Target: putative pterin-4-alpha-carbinolamine dehydratase from Phycisphaerae, possibly one domain of it.

Target sequence: MANKLSSDEINTKMSRIPHWSRSGDLIERTFVFPDFIASMRFVNQISIEAERTQHHPDILVKYNKVTLGYSTHDAGGLTFKDFDGAIAADAACGI

Starting antibody Fv, heavy chain (HC) then light chain (LC), each numbered sequentially: VH: EVQLVESGGGLVQPGGSLRLSCAASGFTVSTYAIHWVRQAPGKGLEWVAAIVPYADYSYYADSVKGRFTISADTSKNTAYLQMNSLRAEDTAVYYCSRYDIRTAEFVWGQGTLVTVSS VL: DIQMTQSPSSLSASVGDRVTITCRASQDIFDFLAWYQQKPGKAPKLLIYSADKLESGVPSRFSGSRSGTDFTLTISSLQPEDFATYYCQQYTIGQQTFGQGTKVEIK

In silico complex, binder last:
């Protein structure tokens, strides 16, 4: 079970994922792709990574836009797993 | 023209250390994934490690976790593979490659030989 | 971890033959599979990416296909320059794995 991060730890980790926004115990980013197929290929990468780490984001697909939301309910707040997930998602997206 | 040039290979004793370099030209390493892949003499290809500088993300094959560290220096447009606690089974030609996640295109270097022998 | 089981390990064929090489993934990898050709002393050369997409400059006699976790590289009419070793690679962001390779030799 991953431990809840302190506010200072969260601030530090947020600085490494500047495209993500925080709302309470949730971090989110919307990714934009050229078309629906590209969106689904991104979702497929995320699904494999989520199964590997056993930490799953909320996934919302609206055609060429994918919104990922990470949270750790069992910890009562954000954990390192949420930030590791966000970093992996940024890697899977490209620049 | 896009090119990758590996260097730093050589002969090293078991338990020793070596740092490989992957110098890039024609593109910026900070915008791509850089991989290391090795091939032992007479054997197949084995993926070793990857770094994704724009996401500050690195990952490793189980066979090298804890012993090897991949890094990138964007000011030198170069990726590195620090290899510690080397073993005879680490003997291989080491290739670096560039992967573009958006196009699925790979570009390969020519390789550098690492020999781990007493 | 995701394992790639490639078969056969070697085959003998004549110029003009149709050659088929397979890889099976131990779990679903969608279309995140590439095929490479390697000649002795050379770096691997990408042939196919995204399971069935031909890399620029690669002859159309090469093709790839997917059925679930089974992937196939086909050479429709083998040419002298095609005698080489072929590898599949899965390339998910959390790990990557190569198949063991298939050596294609002149009969």
């Amino acid at each position: 079970m991953a431990n809840k991060l302190s506010s200072d730890e969260i601030n530090t980790k947020m600085s490494r994922i500047p495209h993500w926004s925080r709302s309470g115990d949730l971090i989110e980013r919307t990714f934009v792709f050229p078309d629906f197929i590209a969106s689904m290929r991104f979702v497929n990468q995320i699904s494999i990574e989520a199964e590997r780490t056993q930490h799953h984001p909320d996934i919302l697909v609206k055609y060429n836009k994918v919104t990922l939301g990470y949270s750790t309910h069992d910890a009562g707040g954000l954990t390192f797993k949420d930030f590791d997930g966000a970093i992996a998602a940024d890697a899977a997206c490209g620049i | 023209e896009v090119q990758l040039v590996e260097s730093g290979g050589g002969l090293v004793q078991p338990g020793g250390s070596l740092r490989l370099s992957c110098a890039a030209s024609g593109f910026t390493v900070s915008t791509y994934a850089i991989h290391w892949v090795r091939q032992a003499p007479g054997k197949g290809l084995e993926w070793v490690a990857a770094i994704v500088p724009y996401a500050d993300y690195s990952y490793y094959a189980d066979s090298v976790k804890g012993r090897f560290t991949i890094s990138a220096d964007t000011s030198k447009n170069t990726a590195y593979l620090q290899m510690n606690s080397l073993r005879a089974e680490d003997t291989a030609v080491y290739y670096c490659s560039r992967y573009d996640i958006r196009t699925a295109e790979f570009v390969w270097g020519q390789g550098t030989l690492v020999t781990v022998s007493s | 971890d995701i394992q790639m089981t490639q078969s056969p390990s070697s085959l003998s064929a004549s110029v003009g033959d149709r050659v088929t090489i397979t890889c099976r993934a131990s779990q679903d990898i969608f279309d995140f599979l590439a095929w490479y050709q390697q000649k002795p002393g050379k770096a691997p050369k990408l042939l196919i990416y995204s399971a069935d997409k031909l890399e620029s400059g690669v002859p159309s006699r090469f093709s790839g296909s997917r059925s679930g976790t089974d992937f196939t590289l086909t050479i429709s009419s083998l040419q002298p320059e095609d005698f080489a070793t072929y590898y599949c690679q899965q390339y998910t962001i959390g790990q990557q794995t190569f198949g063991q390779g298939t050596k294609v030799e002149i009969k």

All structures and outcomes here are computed, coming from a model's judgment of the interface and not from any measurement.

### Mutant 1: LC F30->L and LC G94->D

This mutant makes two swaps in the light chain of the starting design, F30->L in CDR-L1 and G94->D in CDR-L3. Together they are computed to be unfavorable, and the starting design stays the current lead. F30 lies against target N44 and I48, on a helix, and L30 keeps both contacts. At position 94, G has only slight contact with target E49 and R52. D94 forms a salt bridge with R52 but also brings its negative charge close to that of E49. That repulsion may offset the gain, though the pair cannot show which swap matters more.

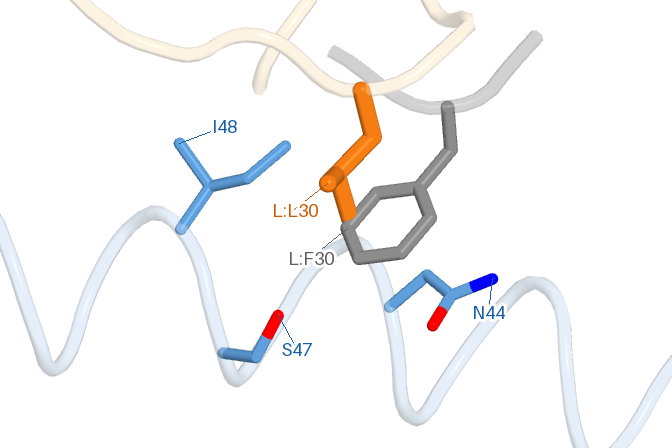
LC F30->L, with the old side chain in gray, the new one in orange and target residues N44, S47 and I48 in blue. Each close-up shows one of several predicted models, with close polar atoms joined by dashes; the description keeps to bonds found in a majority of the models.

### Mutant 2: HC T31->M

Here the swap is T31->M in CDR-H1. It is computed to be neither favorable nor unfavorable, so the current lead is unchanged. T31 sits against target I95, in a loop near the end of the chain. M31 keeps that contact, and the model adds a hydrogen bond between the two backbones. M is longer and more hydrophobic than T, yet it reaches no further target residue, which may be why the prediction hardly moves.

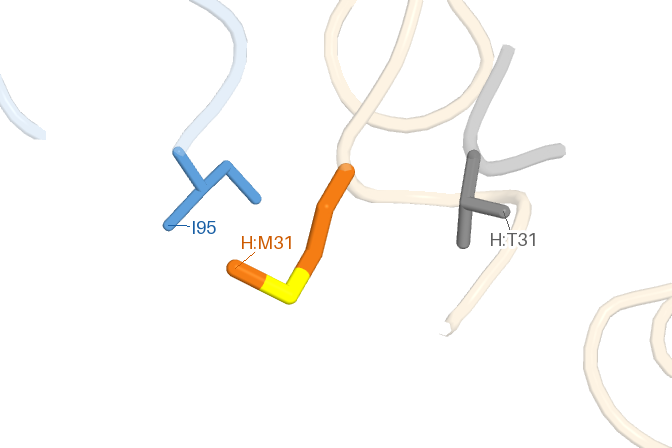
HC T31->M beside target residue I95.

### Mutant 3: LC F32->R

The swap F32->R places a positive charge in CDR-L1. The model computes it to be unfavorable, and F32 stays in the current lead. F32 rests on target R41, N44, Q45 and I48, all along one helix. R32 still touches R41, Q45 and I48, and its side chain hydrogen-bonds to Q45 and to the backbone of R41. In exchange, contact with N44 goes, and so does the backbone hydrogen bond from LC I93 to Q45. A likely reason for the result is charge: R32 is positive and sits against R41, which is positive too.

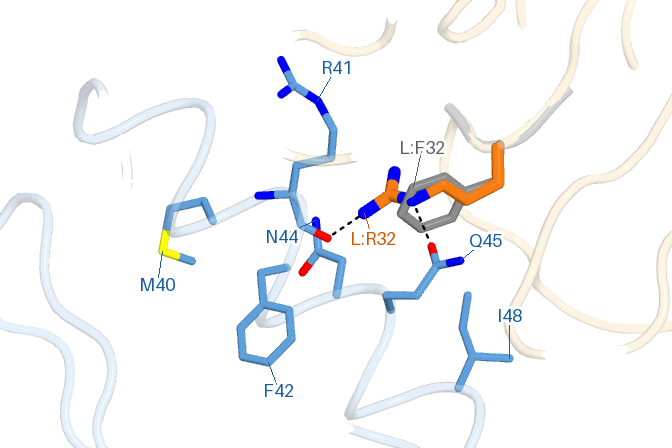
LC F32->R among target residues M40, R41, F42, N44, Q45 and I48.

### Mutant 4: LC F32->V

At the same position, this mutant tries F32->V, a smaller side chain that is still hydrophobic. It is computed to be about as favorable as the current lead, which is kept. V32 holds on to Q45 and I48 but no longer reaches R41 or N44. Nearby, LC F30 picks up contact with target S47, while LC I93 loses E49. An uncharged, nonpolar side chain against I48 may be enough to preserve most of the predicted binding here, even without the ring.

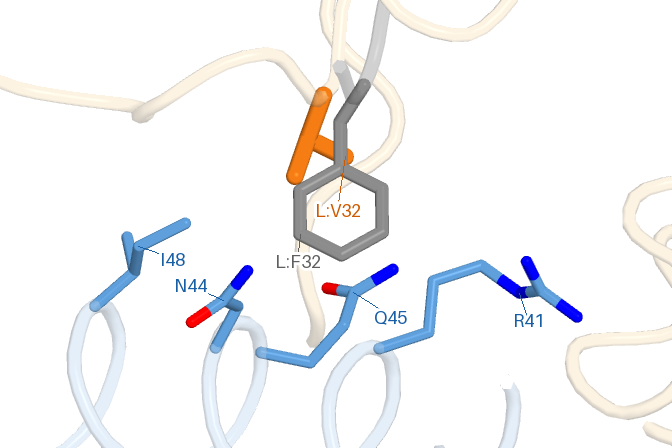
LC F32->V with target residues R41, N44, Q45 and I48.

### Mutant 5: LC T92->Q and LC G94->L

Two CDR-L3 residues change at once, T92->Q and G94->L. The pair is computed to be strongly unfavorable, and neither swap is carried forward. In the current lead, T92 touches target I48, and G94 lies at the edge of E49 and R52. The model does not place either new side chain with confidence, so their contacts cannot be read. Both are larger than what they replace, and crowding in this loop is one possible cause, but the two swaps cannot be separated.

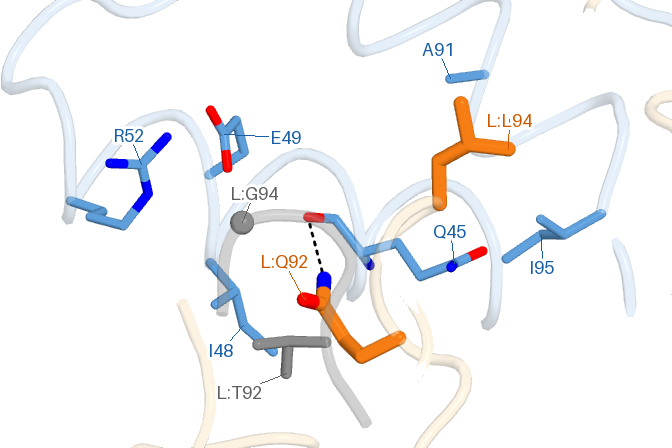
LC T92->Q and LC G94->L near target residues Q45, I48, E49, R52, A91 and I95.

### Mutant 6: HC Y57->S and LC G94->D

This mutant joins Y57->S in CDR-H2 to G94->D in CDR-L3. The combination is computed to be far less favorable than the current lead, which stays as it is. Y57 lies on target I87, in a helix, and the small, polar S57 has almost no contact there. D94 again pairs with R52 while crowding the like charge of E49. Elsewhere LC F30 gains S47 and LC I93 loses A88. Losing a large side chain beside I87 plausibly contributes, but D94 is present as well, so the blame stays shared.

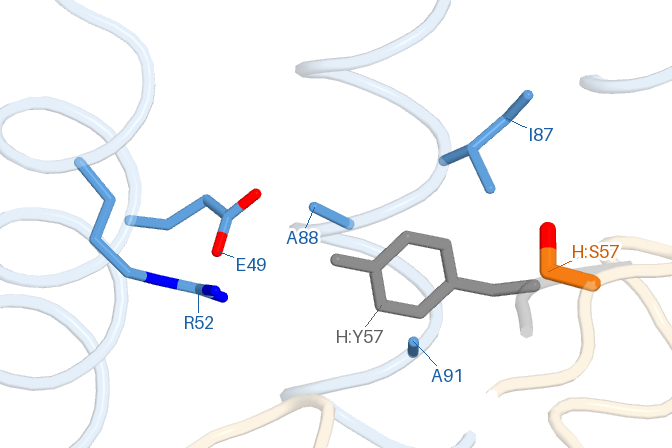
HC Y57->S with target residues E49, R52, I87, A88 and A91.

### Mutant 7: LC S50->Q

The swap S50->Q falls in CDR-L2. It is computed to make no real difference, favorable or unfavorable, and S50 remains. S50 has no lasting contact with the target, whereas Q50 reaches R41 and rests against it. Q is uncharged and the model reports no hydrogen bond between the two, so the added touch may be worth little.

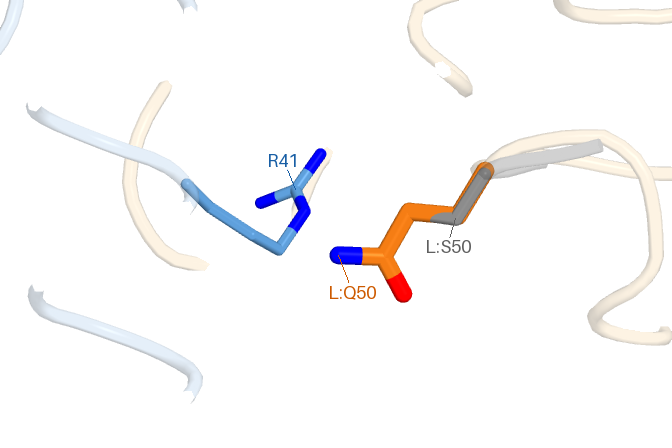
LC S50->Q and target residue R41.

### Mutant 8: HC Y54->F

In CDR-H2, Y54->F removes a single hydroxyl group. The swap is computed to be favorable, and F54 enters the current lead. Y54 sits against target D90, G94 and I95, and its side chain hydrogen-bonds to the backbone of A91. F54 keeps all three neighbors and gives up the hydrogen bond. The model therefore prefers the version with fewer polar contacts. One inference is that the more hydrophobic ring suits this site, next to I95, better than a ring carrying a polar group.

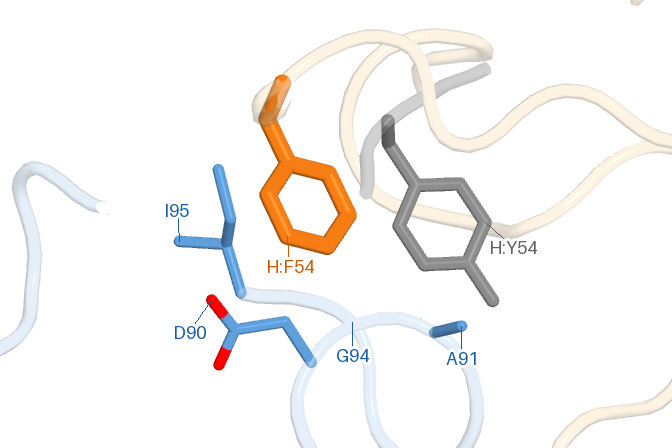
HC Y54->F with target residues D90, A91, G94 and I95.

### Mutant 9: HC T31->N and LC I93->F

Two swaps arrive together on the lead carrying F54: T31->N in CDR-H1 and I93->F in CDR-L3. The pair is computed to be favorable, and both join the current lead. N31 does just what T31 did, touching I95 and sharing a backbone-to-backbone hydrogen bond with it. F93 keeps its backbone hydrogen bond to Q45 and its contacts with Q45, A88 and A92. It gains A91 and drops I46 and E49. There are losses elsewhere too: LC Y91 gives up a backbone hydrogen bond to Q45, and HC R102 moves off C93 and lies near the like-charged R29. The larger aromatic F93 may suit the alanine-lined helix, but no mutant separates it from N31.

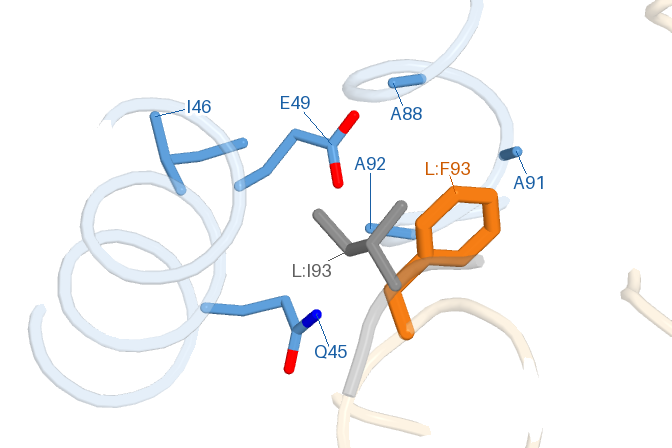
LC I93->F among target residues Q45, I46, E49, A88, A91 and A92.

### Mutant 10: LC F32->N

Position 32 of the light chain is revisited with F32->N, a small polar side chain. This is computed to be strongly unfavorable, and the current lead keeps F32. N32 makes a hydrogen bond to Q45 and still touches it, but contact with R41, N44 and I48 disappears. LC Y91 regains its backbone hydrogen bond to Q45 and LC F93 gains E49, which does not rescue the prediction. The likely reason is that one polar contact does not replace the broad hydrophobic surface of F32.

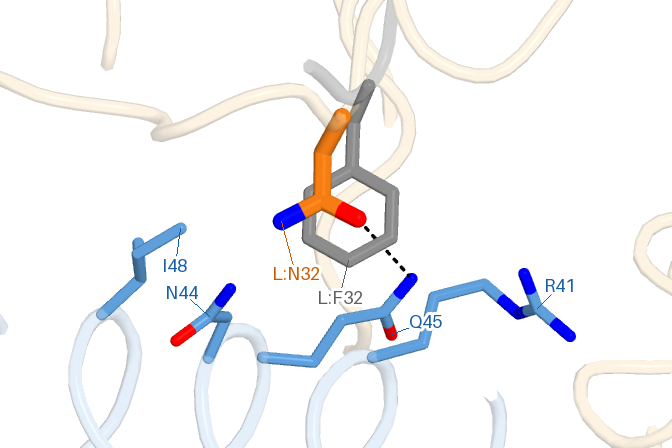
LC F32->N with target residues R41, N44, Q45 and I48.

### Mutant 11: HC P53->A and HC Y57->L

This mutant changes two CDR-H2 residues, P53->A and Y57->L. They are computed to be favorable as a pair, and both are carried forward. Neither P53 nor A53 has a steady contact with the target. Y57 by now only grazes I87, and L57 grazes both I87 and A91. HC R102 regains contact with C93, while LC F93 lets go of A88. L57 is hydrophobic, which fits its I and A neighbors, but these contacts are too light to explain the gain fully, and the share owed to A53 is unknown.

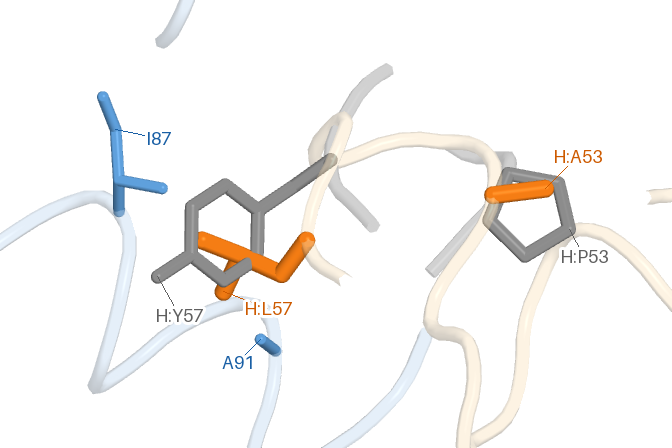
HC Y57->L and HC P53->A near target residues I87 and A91.

### Mutant 12: LC F30->Y and LC F93->V

Two light-chain phenylalanines are replaced, F30->Y in CDR-L1 and F93->V in CDR-L3. Together they are computed to be far from favorable, and the current lead keeps both F residues. Y30 retains N44 and I48 and adds S47, so its contacts do not point to a loss. V93 keeps the backbone hydrogen bond to Q45 and the contacts with Q45 and A92, but no longer reaches A91. The smaller side chain at 93 may be part of the problem, though the added hydroxyl at 30 cannot be ruled out.

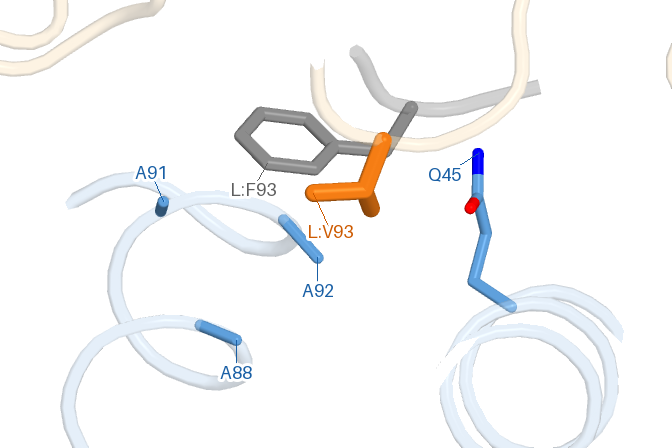
LC F93->V with target residues Q45, A88, A91 and A92.

### Mutant 13: LC F93->L

Now position 93 is changed alone, F93->L. The swap is computed to be unfavorable, and F93 stays. L93 keeps the backbone hydrogen bond to Q45 and every neighbor F93 has, Q45, A91 and A92, and even adds A88. The contacts therefore do not explain the result. What L lacks is the aromatic ring, and the model may be rewarding that ring in a way a list of neighbors does not capture.

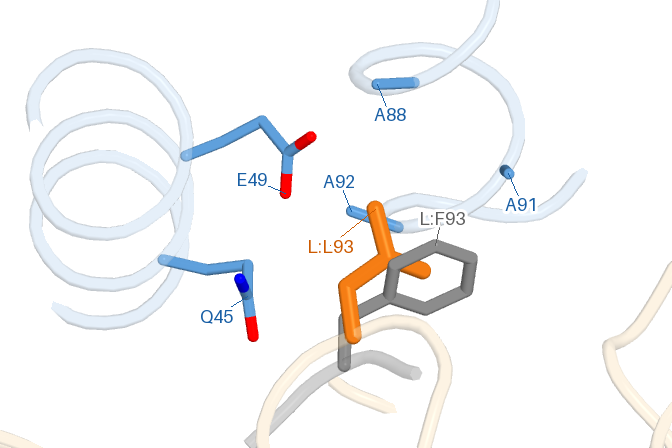
LC F93->L with target residues Q45, E49, A88, A91 and A92.

### Mutant 14: HC F54->A and LC F93->H

One aromatic residue on each chain changes here: F54->A in CDR-H2 and F93->H in CDR-L3. The pair is computed to be strongly unfavorable, and the current lead stands. F54 covers target D90, A91 and I95, while A54 has no steady contact at all. H93 keeps the backbone hydrogen bond to Q45, but its side chain loses Q45, A91 and A92. Losing hydrophobic contact at both sites is the probable cause, with no way to divide it between them.

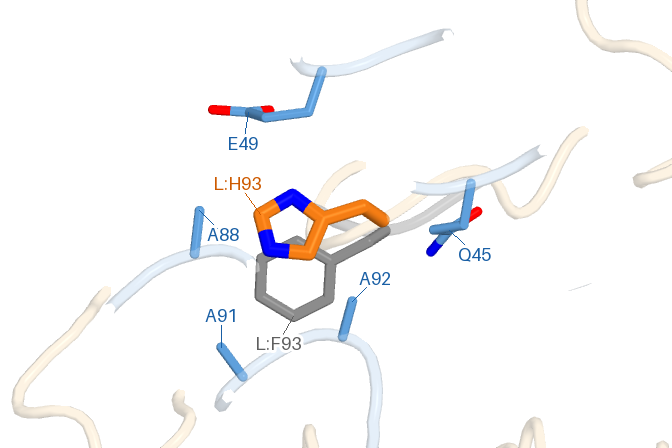
LC F93->H with target residues Q45, E49, A88, A91 and A92.

### Mutant 15: HC R102->S and LC I29->R

The swaps are R102->S in CDR-H3 and I29->R in CDR-L1. This pair is computed to be very unfavorable, and neither is kept. R102 lies against target F33, P34 and C93. Its backbone hydrogen-bonds to R41, and its side chain hydrogen-bonds to the backbone of C93 and G94, all despite the like charge of R29 nearby. I29 only brushes I48. The model places neither new side chain with confidence. S is too short to replace all that R102 does, which may account for much of the loss, but R29 on the light chain could add to it.

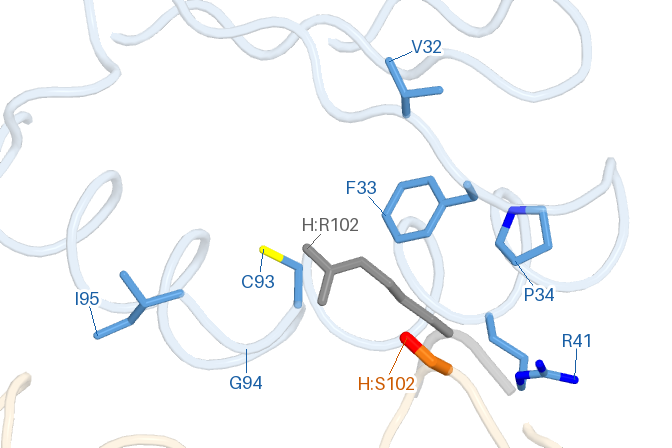
HC R102->S with target residues V32, F33, P34, R41, C93, G94 and I95.

### The final design

The overall best is the lead formed at mutant 11. It carries HC T31->N, P53->A, Y54->F and Y57->L, with LC I93->F, and is computed to be far more favorable than the starting design.

Final design, heavy chain then light chain: VH: EVQLVESGGGLVQPGGSLRLSCAASGFTVSNYAIHWVRQAPGKGLEWVAAIVAFADLSYYADSVKGRFTISADTSKNTAYLQMNSLRAEDTAVYYCSRYDIRTAEFVWGQGTLVTVSS VL: DIQMTQSPSSLSASVGDRVTITCRASQDIFDFLAWYQQKPGKAPKLLIYSADKLESGVPSRFSGSRSGTDFTLTISSLQPEDFATYYCQQYTFGQQTFGQGTKVEIK

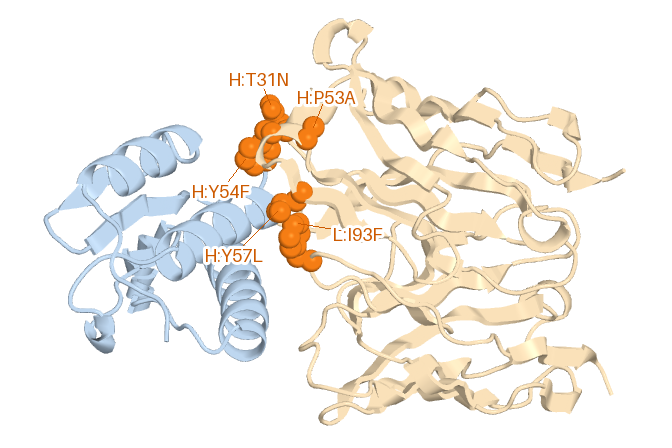
The whole final complex, with the target in pale blue, the binder in pale orange and the side chains that differ from the start as orange spheres.

### What this target wants from a binder

The predictions favor hydrophobic side chains against the target's helices. At HC 54, F is preferred to Y, and A fares badly, though only alongside another swap. At LC 93, F is preferred to L when tested alone. V and H also do poorly there, each in a pair. At LC 32, F and V are predicted to serve equally well, while the charged R and especially the polar N do not, even though both hydrogen-bond to Q45.

HC R102 appears valuable for its many contacts around F33, P34, C93 and G94, although its replacement was never tested alone. HC 57 seems to suit L better than S, with the same caution. HC 31 tolerates M, and N keeps the contact with I95. LC S50 has little predicted influence.

The predictions advise against trading hydrophobic contact for a lone hydrogen bond, and against placing positive charge beside R41. D or L at LC 94 is best treated warily, since each appears only in losing pairs. LC F30 is worth keeping for now, as its replacements were never tested by themselves.